Nanobody mutations against a bacterial HMA domain-containing protein, taken one trial at a time

Target, an HMA domain-containing protein from Bacteria: MAAPITYRLHVDGLSCPFCAYGLEKKLGEVDGVQSLETNIKDGTVTVTMKDGAPLSEVSAKQAVKAAGFSLRKLEPVQSAPAGQTK
Binder, the starting nanobody: QVQLVESGGGLVQAGGSLRLSCVVSGSISDMNIFGWYRQAPGKQRELVAAINSADFINYVDSVKGRFTISKDNAKKTVYLQMNSLKPEDTADYFCNLTIVDLYGPQVWGQGTQVTVSS

The predicted pose of the binder on its target:
């Protein structure tokens, strides 16, 4: 069973407390999303995918746009336990 | 260059209704968030309702079912319909525009006073 894959989404417009609601709703509707964590201060959403499910940039961009925001960057974050890479 | 002008505040008896308007002047980006905030005397400003360019709407729990945010893009106007008003709704109400970009710059209106008498 493959480990969950975590992604960091850089999203323009995450500057107010209500801004994240629609974003989390739309991203949570993407197939394979296990959990979400929004960081307003950083303008990011951390998305954890179910085992072996990748998050495509197309799906992420569509969900973010549908929520009324703009996806600036999608990057994978290593799903290995912290510290294993050094 | 973008300005927000609120109107529609006033004195109303508890249980009454008011409709606030926020007229936007100037050019705005397609991706934006409008919000209504309020500030009662001696309290911090709190977000009451927000609507974004994708028509996602959020309310603070204390106003759900009583207040309705809406917008008319042709008139560049954002509304707050306030029904079943309570004395605790008494505050200055401010319109806010947040631009969806890297830093989310904001524009504020001057505010309009709502006073709800018992």
């Amino acid at each position: 069973m493959a480990a969950p894959i975590t992604y960091r989404l850089h999203v323009d417009g995450l500057s107010c407390p209500f801004c994240a609601y629609g974003l989390e709703k739309k991203l949570g509707e993407v197939d394979g999303v296990q959990s979400l964590e929004t960081n307003i201060k950083d303008g990011t959403v951390t998305v954890t995918m179910k085992d072996g499910a990748p998050l495509s940039e197309v799906s992420a961009k569509q969900a973010v746009k549908a929520a009324g925001f703009s996806l600036r960057k999608l990057e994978p974050v290593q799903s290995a336990p912290a510290g294993q890479t050094k | 260059q973008v300005q927000l002008v609120e109107s529609g505040g006033g004195l109303v008896q508890a249980g009454g209704s008011l409709r606030l308007s926020c007229v936007v002047s100037g050019s705005i980006s397609d991706m934006n968030i409008f919000g209504w905030y309020r500030q009662a005397p001696g309290k911090q400003r709190e977000l009451v309702a927000a609507i974004n360019s994708a028509d996602f709407i959020n309310y603070v729990d204390s106003v759900k079912g009583r207040f309705t945010i809406s917008k008319d893009n042709a008139k560049k106007t954002v509304y707050l319909q306030m029904n079943s008003l309570k004395p605790e709704d008494t505050a200055d109400y401010f319109c806010n525009l947040t631009i969806v970009d890297l830093y989310g710059p904001q524009v504020w209106g001057q505010g309009t006073q709502v006073t709800v008498s018992s």

Residue numbers simply count along each chain as shown, so they are not a standard antibody numbering scheme. The structures are computed, not measured, and so is every call on binding, which rests on how a structure prediction model judged the interface.

HMA domains are known for binding heavy metals, and this one carries the typical Cys-X-X-Cys motif at Cys16 and Cys19. The nanobody sits over that region. The target's surface here includes the loop from Asp12 to Cys16, the start of the helix that follows (Pro17, Phe18, Cys19, Gly22), and a second patch around Ala67, Gly68 and Phe69. In the starting pose, the binder's Met31 and Ile33 (CDR1) lie against the Phe69 side, with Ile33 also reaching Cys19. From CDR2, Phe56 covers Gly22, Lys26 and Ala67, Ala54 touches Ala67, Asn52 hydrogen-bonds to the backbone of Ala67, and Asn58 does the same at Phe18. From CDR3, Val100 contacts Asp12, Gly13 and Phe69, while Leu102 rests on Arg72. Each trial below is compared with the incumbent, meaning the best design so far.

Trial 1 makes two CDR3 mutations, L102R and Y103P. Upon L102R plus Y103P, the complex with the target is predicted to form less readily, so the incumbent stays. Leu102 had been resting on the target's Arg72, and Tyr103 only brushed Ser15. With both replaced, the model gives no pose worth trusting, so there are no new contacts to read. Placing a positive Arg near the target's Arg72 could be part of the problem, but the pair can't be separated here.

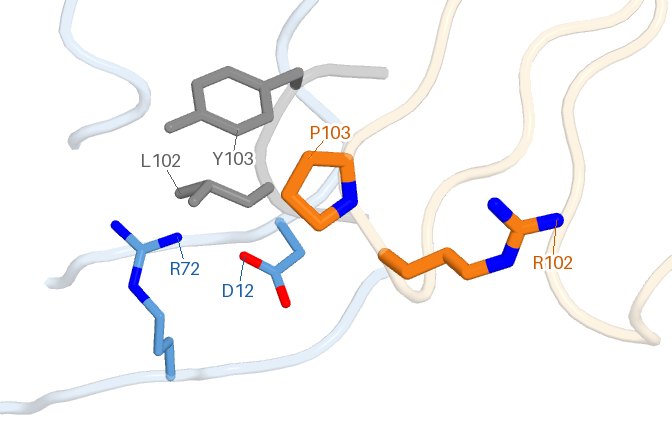
Close-up of L102R and Y103P laid onto the earlier design's pose, with the old side chains in gray, the new ones in orange and the target's Asp12 and Arg72 in blue. The close-ups each come from a single predicted structure, whose polar contacts are dashed; some don't hold up in repeat predictions, and the text doesn't count them.

Trial 2 is a single CDR2 mutation, I57L. Applied to this binder, I57L is predicted to be neutral for binding the target, and the incumbent stays. Ile57 has no steady contact with the target, and Leu57 does little more than graze Tyr21. The two side chains are similar in size and equally greasy, which probably explains why so little changes.

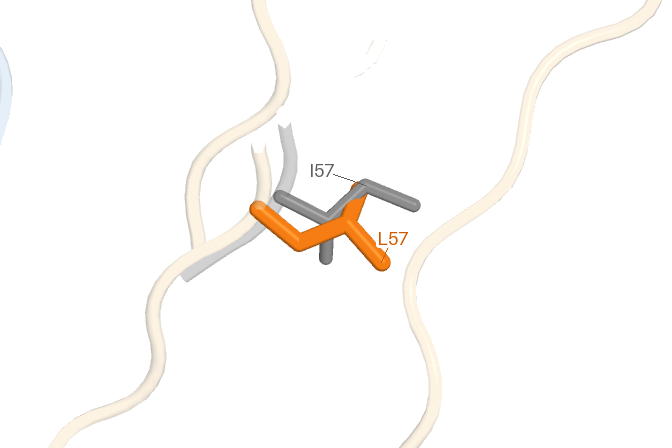
Close-up of I57L, where no target residue is close enough to be drawn.

Trial 3 combines I57L with L102R. The predicted verdict on the pair is improved binding, and it becomes the new incumbent, carrying Leu57 and Arg102. Leu57 again has no steady contact. Arg102 trades Leu102's packing on Arg72 for light touches on Asp12 and Arg72. The negative charge of the target's Asp12 may suit an Arg and offset the like charge of Arg72. I57L did nothing by itself, so L102R is the likelier source of the gain, though it was never tried alone. That also casts some suspicion on Y103P in the first trial.

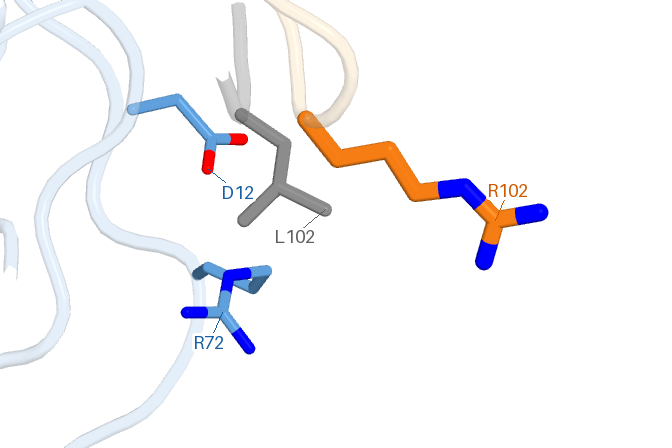
Close-up of L102R, with the target's Asp12 and Arg72 drawn.

Trial 4 brings two CDR2 mutations, N52D and F56L. mutant: N52D, F56L; predicted classification: strongly affinity-reducing. The incumbent stays. Asn52 had its side-chain hydrogen bond to the backbone of Ala67, and Phe56 was covering Tyr21, Gly22, Lys26 and Ala67. The double mutant gives no dependable pose. One change adds a negative charge and the other removes an aromatic ring, and either could be costly, but this trial doesn't say which.

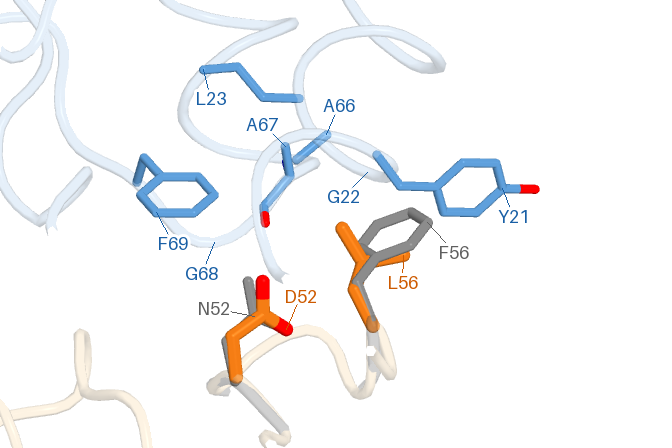
Close-up of F56L and N52D laid onto the earlier design's pose, with the target's Tyr21, Gly22, Leu23, Ala66, Ala67, Gly68 and Phe69 drawn.

Trial 5 is V100I in CDR3. The V100I change seems to hurt, as far as the prediction goes, and the incumbent stays. Ile100 keeps all of Val100's contacts: Asp12, Gly13 and Phe69. The one recorded loss is elsewhere, where the binder's Ala50 no longer packs against Phe18. Ile is slightly larger than Val, so a tight fit is a possible reason, but the contacts don't settle it.

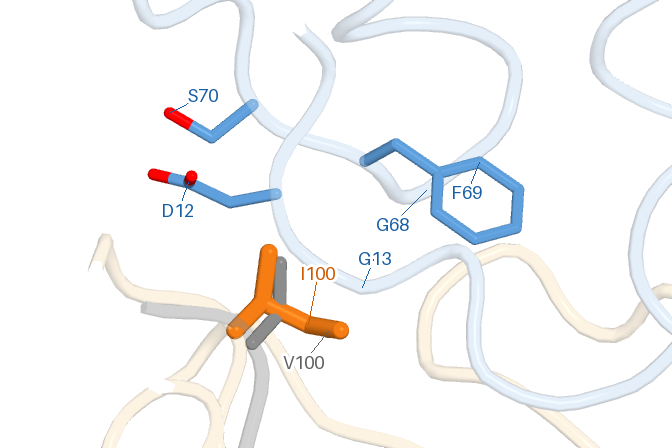
Close-up of V100I, with the target's Asp12, Gly13, Gly68, Phe69 and Ser70 drawn.

Trial 6 is Y59H, at the far end of CDR2. One would expect the Y59H variant, compared with the incumbent, to bind the target more tightly, and His59 is carried forward. The residue itself hardly matters to the contact map, since Tyr59 and His59 both just graze Phe18. The differences are at other binder positions: Ile33 now meets Gly13 and Cys16 instead of Cys19, and Asn52 picks up Cys19. Why a change at 59 should bring that about isn't clear from the contacts.

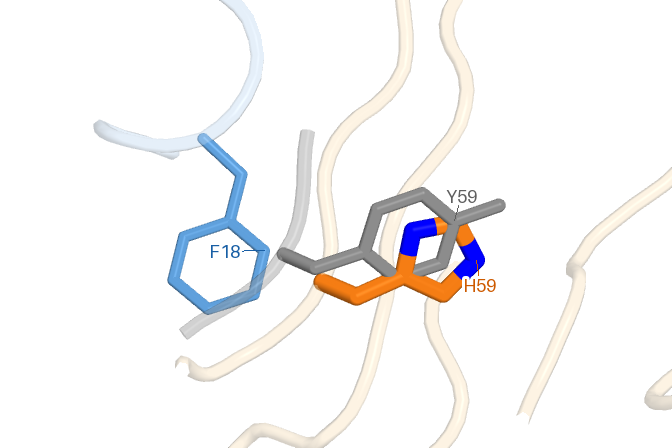
Close-up of Y59H, with the target's Phe18 drawn.

Trial 7 is N58G, right next door. Upon N58G, the complex with the target is predicted to form far more readily, and Gly58 joins the incumbent. Asn58 had been packing against Phe18, and Gly58 scarcely reaches it. In exchange, Ile33 gains Ser15, Leu47 gains Pro17 and Ala50 moves from Phe18 to Cys16, while Val60 lets go of Phe18. A plausible reading is that the smaller residue leaves room for its greasy neighbors to settle closer.

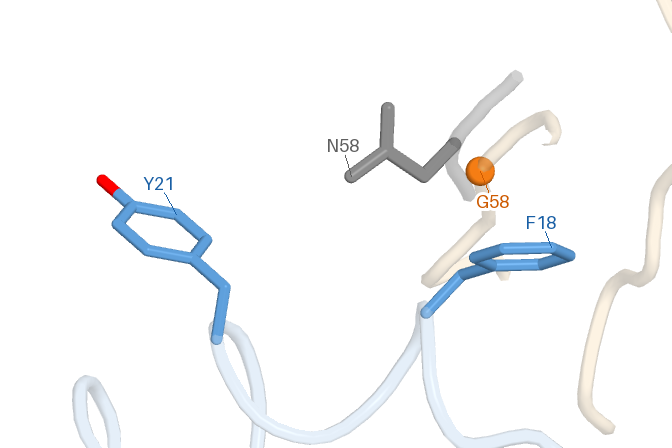
Close-up of N58G, with the target's Phe18 and Tyr21 drawn.

Trial 8 pairs N52F with S53R in CDR2. Applied to this binder, N52F plus S53R is predicted to be severely detrimental to binding the target, and the incumbent stays. Asn52 was touching Cys19 and hydrogen-bonding to the backbone of Ala67, while Ser53 merely skimmed Gly68. The mutant has no reliable pose. Phe has no polar group in its side chain to replace that hydrogen bond, which may matter, but the bulky, charged Arg53 arrived at the same time.

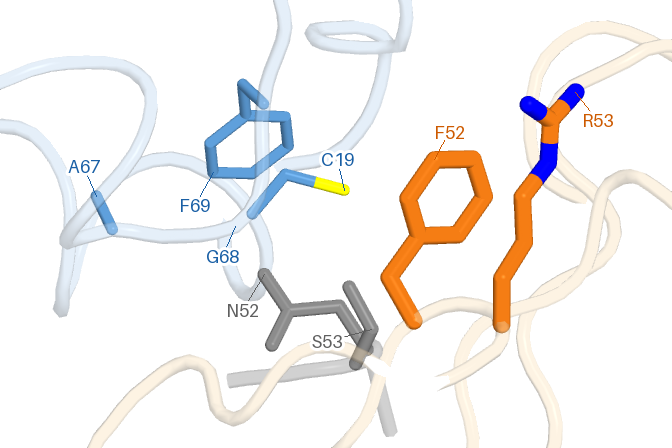
Close-up of N52F and S53R, with the target's Cys19, Ala67, Gly68 and Phe69 drawn.

Trial 9 is G58L. The predicted verdict on G58L is sharply reduced binding, and Gly58 stays. Gly58 had only a faint contact with Phe18. One might hope that a greasy Leu would add to it, yet the model finds no convincing pose. Bulk at this spot looks like the likely fault.

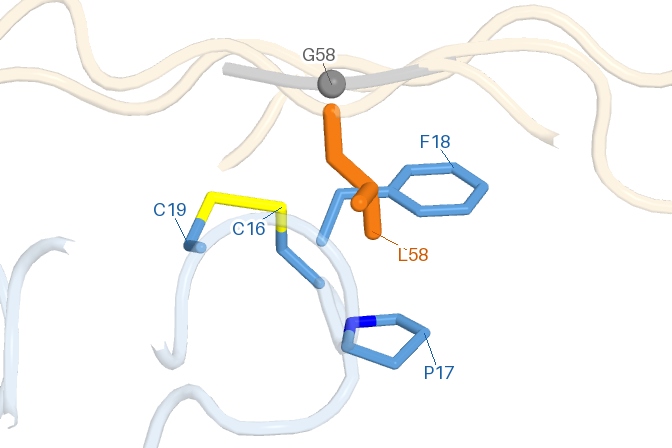
Close-up of G58L laid onto the earlier design's pose, with the target's Cys16, Pro17, Phe18 and Cys19 drawn.

Trial 10 is A50M in CDR2. mutant: A50M; predicted classification: affinity-neutral. The incumbent keeps Ala50. Ala50 touches Cys16 alone, while Met50 spreads over Ser15, Cys16 and Phe18. Meanwhile Ile33 loses Ser15 and Leu47 loses Pro17. The longer side chain seems to take over contacts its neighbors already made, for no net gain.

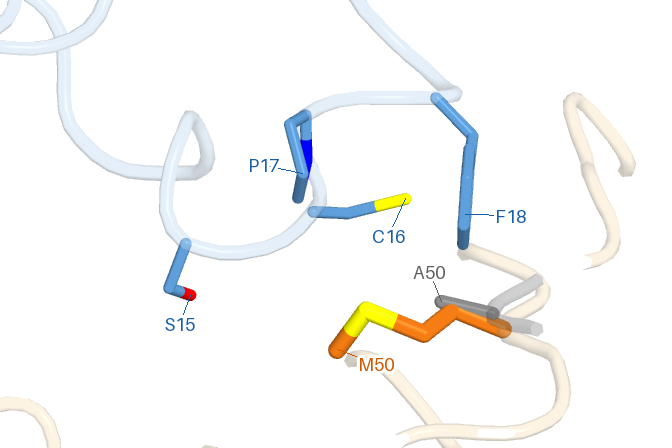
Close-up of A50M, with the target's Ser15, Cys16, Pro17 and Phe18 drawn.

Trial 11 joins I33H in CDR1 with A54G in CDR2. The I33H and A54G change seems to hurt badly, by prediction, and the incumbent stays. Ile33 had been packing on Gly13, Ser15 and Cys16. His33 does find hydrogen bonds to the backbone of Gly13 and Gly68, and it touches Cys16 and Phe69 too. Gly54 keeps only loose contact around Ala67, where Ala54 had packed, and Phe56 loses Cys19. Swapping a greasy side chain for a polar one may cost more than the new hydrogen bonds return, but A54G could equally be to blame.

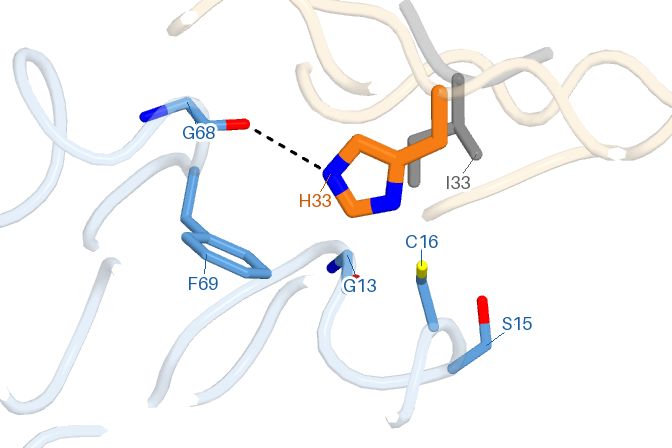
Close-up of I33H, with the target's Gly13, Ser15, Cys16, Gly68 and Phe69 drawn.

Trial 12 is I33V. One would expect the I33V variant, compared with the incumbent, to bind the target just as tightly, and Ile33 is kept. Val33 holds on to Cys16 but drops Gly13 and Ser15. Ala50 gains Phe18 and the binder's Thr98 gains Ser15, which may make up the difference. Val is smaller than Ile but just as greasy.

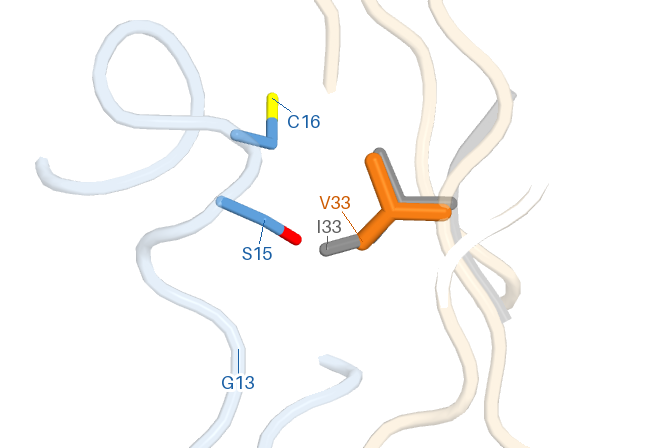
Close-up of I33V, with the target's Gly13, Ser15 and Cys16 drawn.

Trial 13 is G58R. Upon G58R, the complex with the target is predicted to form far less readily, and the incumbent stays. Arg58 makes more contact than Gly58 did, packing on Phe18 and Tyr21. But Ile33 loses Gly13, Ser15 and Cys16 altogether. As with Leu at this position, size is the simplest suspect, and the local contacts gained don't pay for those lost.

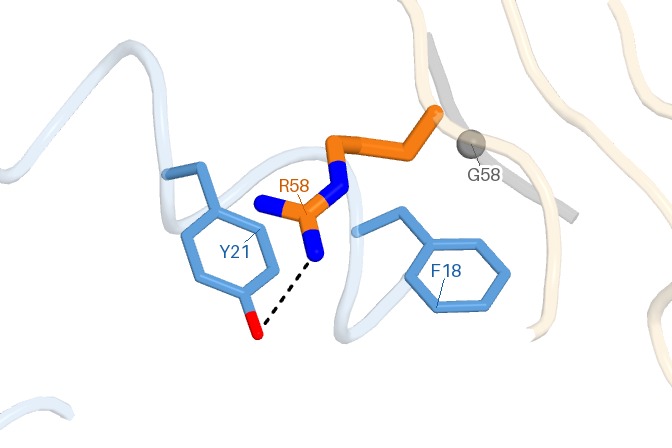
Close-up of G58R, with the target's Phe18 and Tyr21 drawn.

Trial 14 puts N52D together with S53R. Applied to this binder, N52D plus S53R is predicted to be highly detrimental to binding the target, and the incumbent stays. Asn52's contact with Cys19 and its hydrogen bond to the backbone of Ala67 can't be traced in the mutant, which has no trustworthy pose. Asp52 swaps a neutral side chain for a negative one, and Arg53 adds bulk and positive charge. Either may contribute.

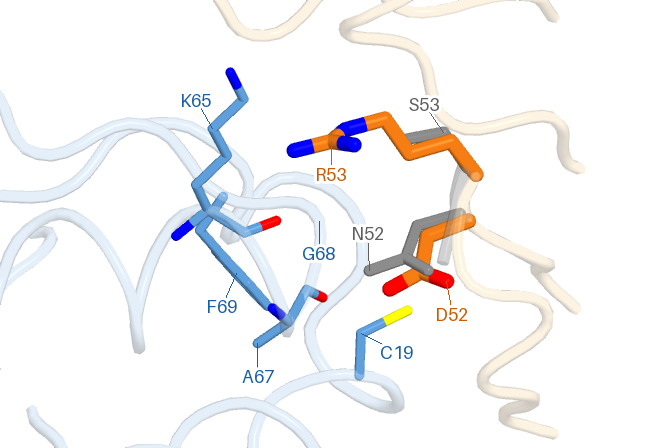
Close-up of N52D and S53R laid onto the earlier design's pose, with the target's Cys19, Lys65, Ala67, Gly68 and Phe69 drawn.

Trial 15 is F56S in CDR2. The predicted verdict on F56S is drastically reduced binding, and Phe56 stays. Phe56 packs on Cys19, Gly22, Lys26 and Ala67. Ser is small and polar and can't cover that area, and the model loses its confident pose. With just one mutation made, the drop belongs to this position.

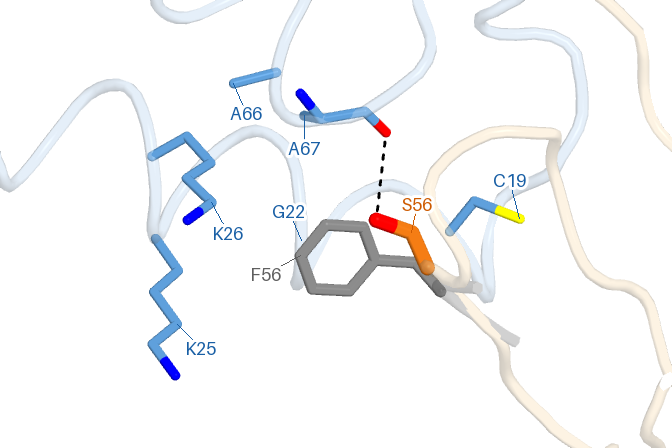
Close-up of F56S, with the target's Cys19, Gly22, Lys25, Lys26, Ala66 and Ala67 drawn.

Trial 16 sets A54S beside L57P in CDR2. mutant: A54S, L57P; predicted classification: strongly affinity-reducing. The incumbent stays. Ala54 was packed on Ala67, and Leu57 lightly touched Phe18 and Cys19. No dependable pose survives. Ser is more polar than Ala, and Pro is a very different residue from Leu, but the pair can't be split.

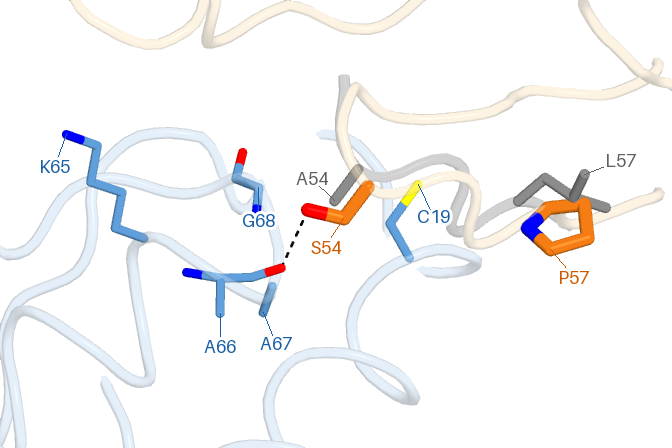
Close-up of A54S and L57P, with the target's Cys19, Lys65, Ala66, Ala67 and Gly68 drawn.

That leaves the incumbent from trial 7 as the overall best, with I57L, N58G, Y59H and L102R on top of the starting sequence. It is predicted to bind far better than the start.

Final design: QVQLVESGGGLVQAGGSLRLSCVVSGSISDMNIFGWYRQAPGKQRELVAAINSADFLGHVDSVKGRFTISKDNAKKTVYLQMNSLKPEDTADYFCNLTIVDRYGPQVWGQGTQVTVSS

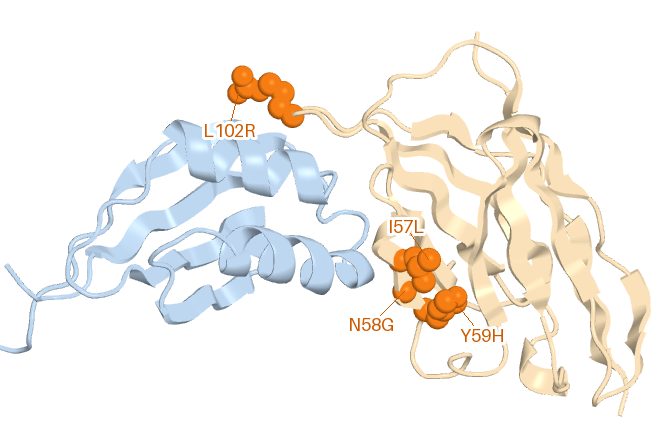
The whole final complex, with the target in pale blue, the binder in pale orange and the side chains that differ from the start as orange spheres.

So what does this target want from a binder? The predictions favor a large aromatic at 56, where Phe covers Cys19, Gly22, Lys26 and Ala67. Ser there fails by itself, and Leu failed alongside N52D. They favor Gly at 58, since Asn was weaker and both Leu and Arg were far worse, so avoid bulk facing Phe18. At 33, a greasy side chain such as Ile or Val suits the Gly13 to Cys16 loop, while His failed only in company with A54G. Val100 is preferred to Ile against Asp12, Gly13 and Phe69, and position 50 accepts Ala or Met equally.

Other lessons are less certain. Asn52, with its hydrogen bond to the backbone of Ala67, looks worth keeping, but each replacement was tried alongside another mutation. The same goes for Ala54, where Gly and Ser both failed in pairs. Arg102 appears useful near Asp12, where its backbone hydrogen-bonds in the final model, even with Arg72's like charge close by. His59 is favored over Tyr for reasons the contacts don't show.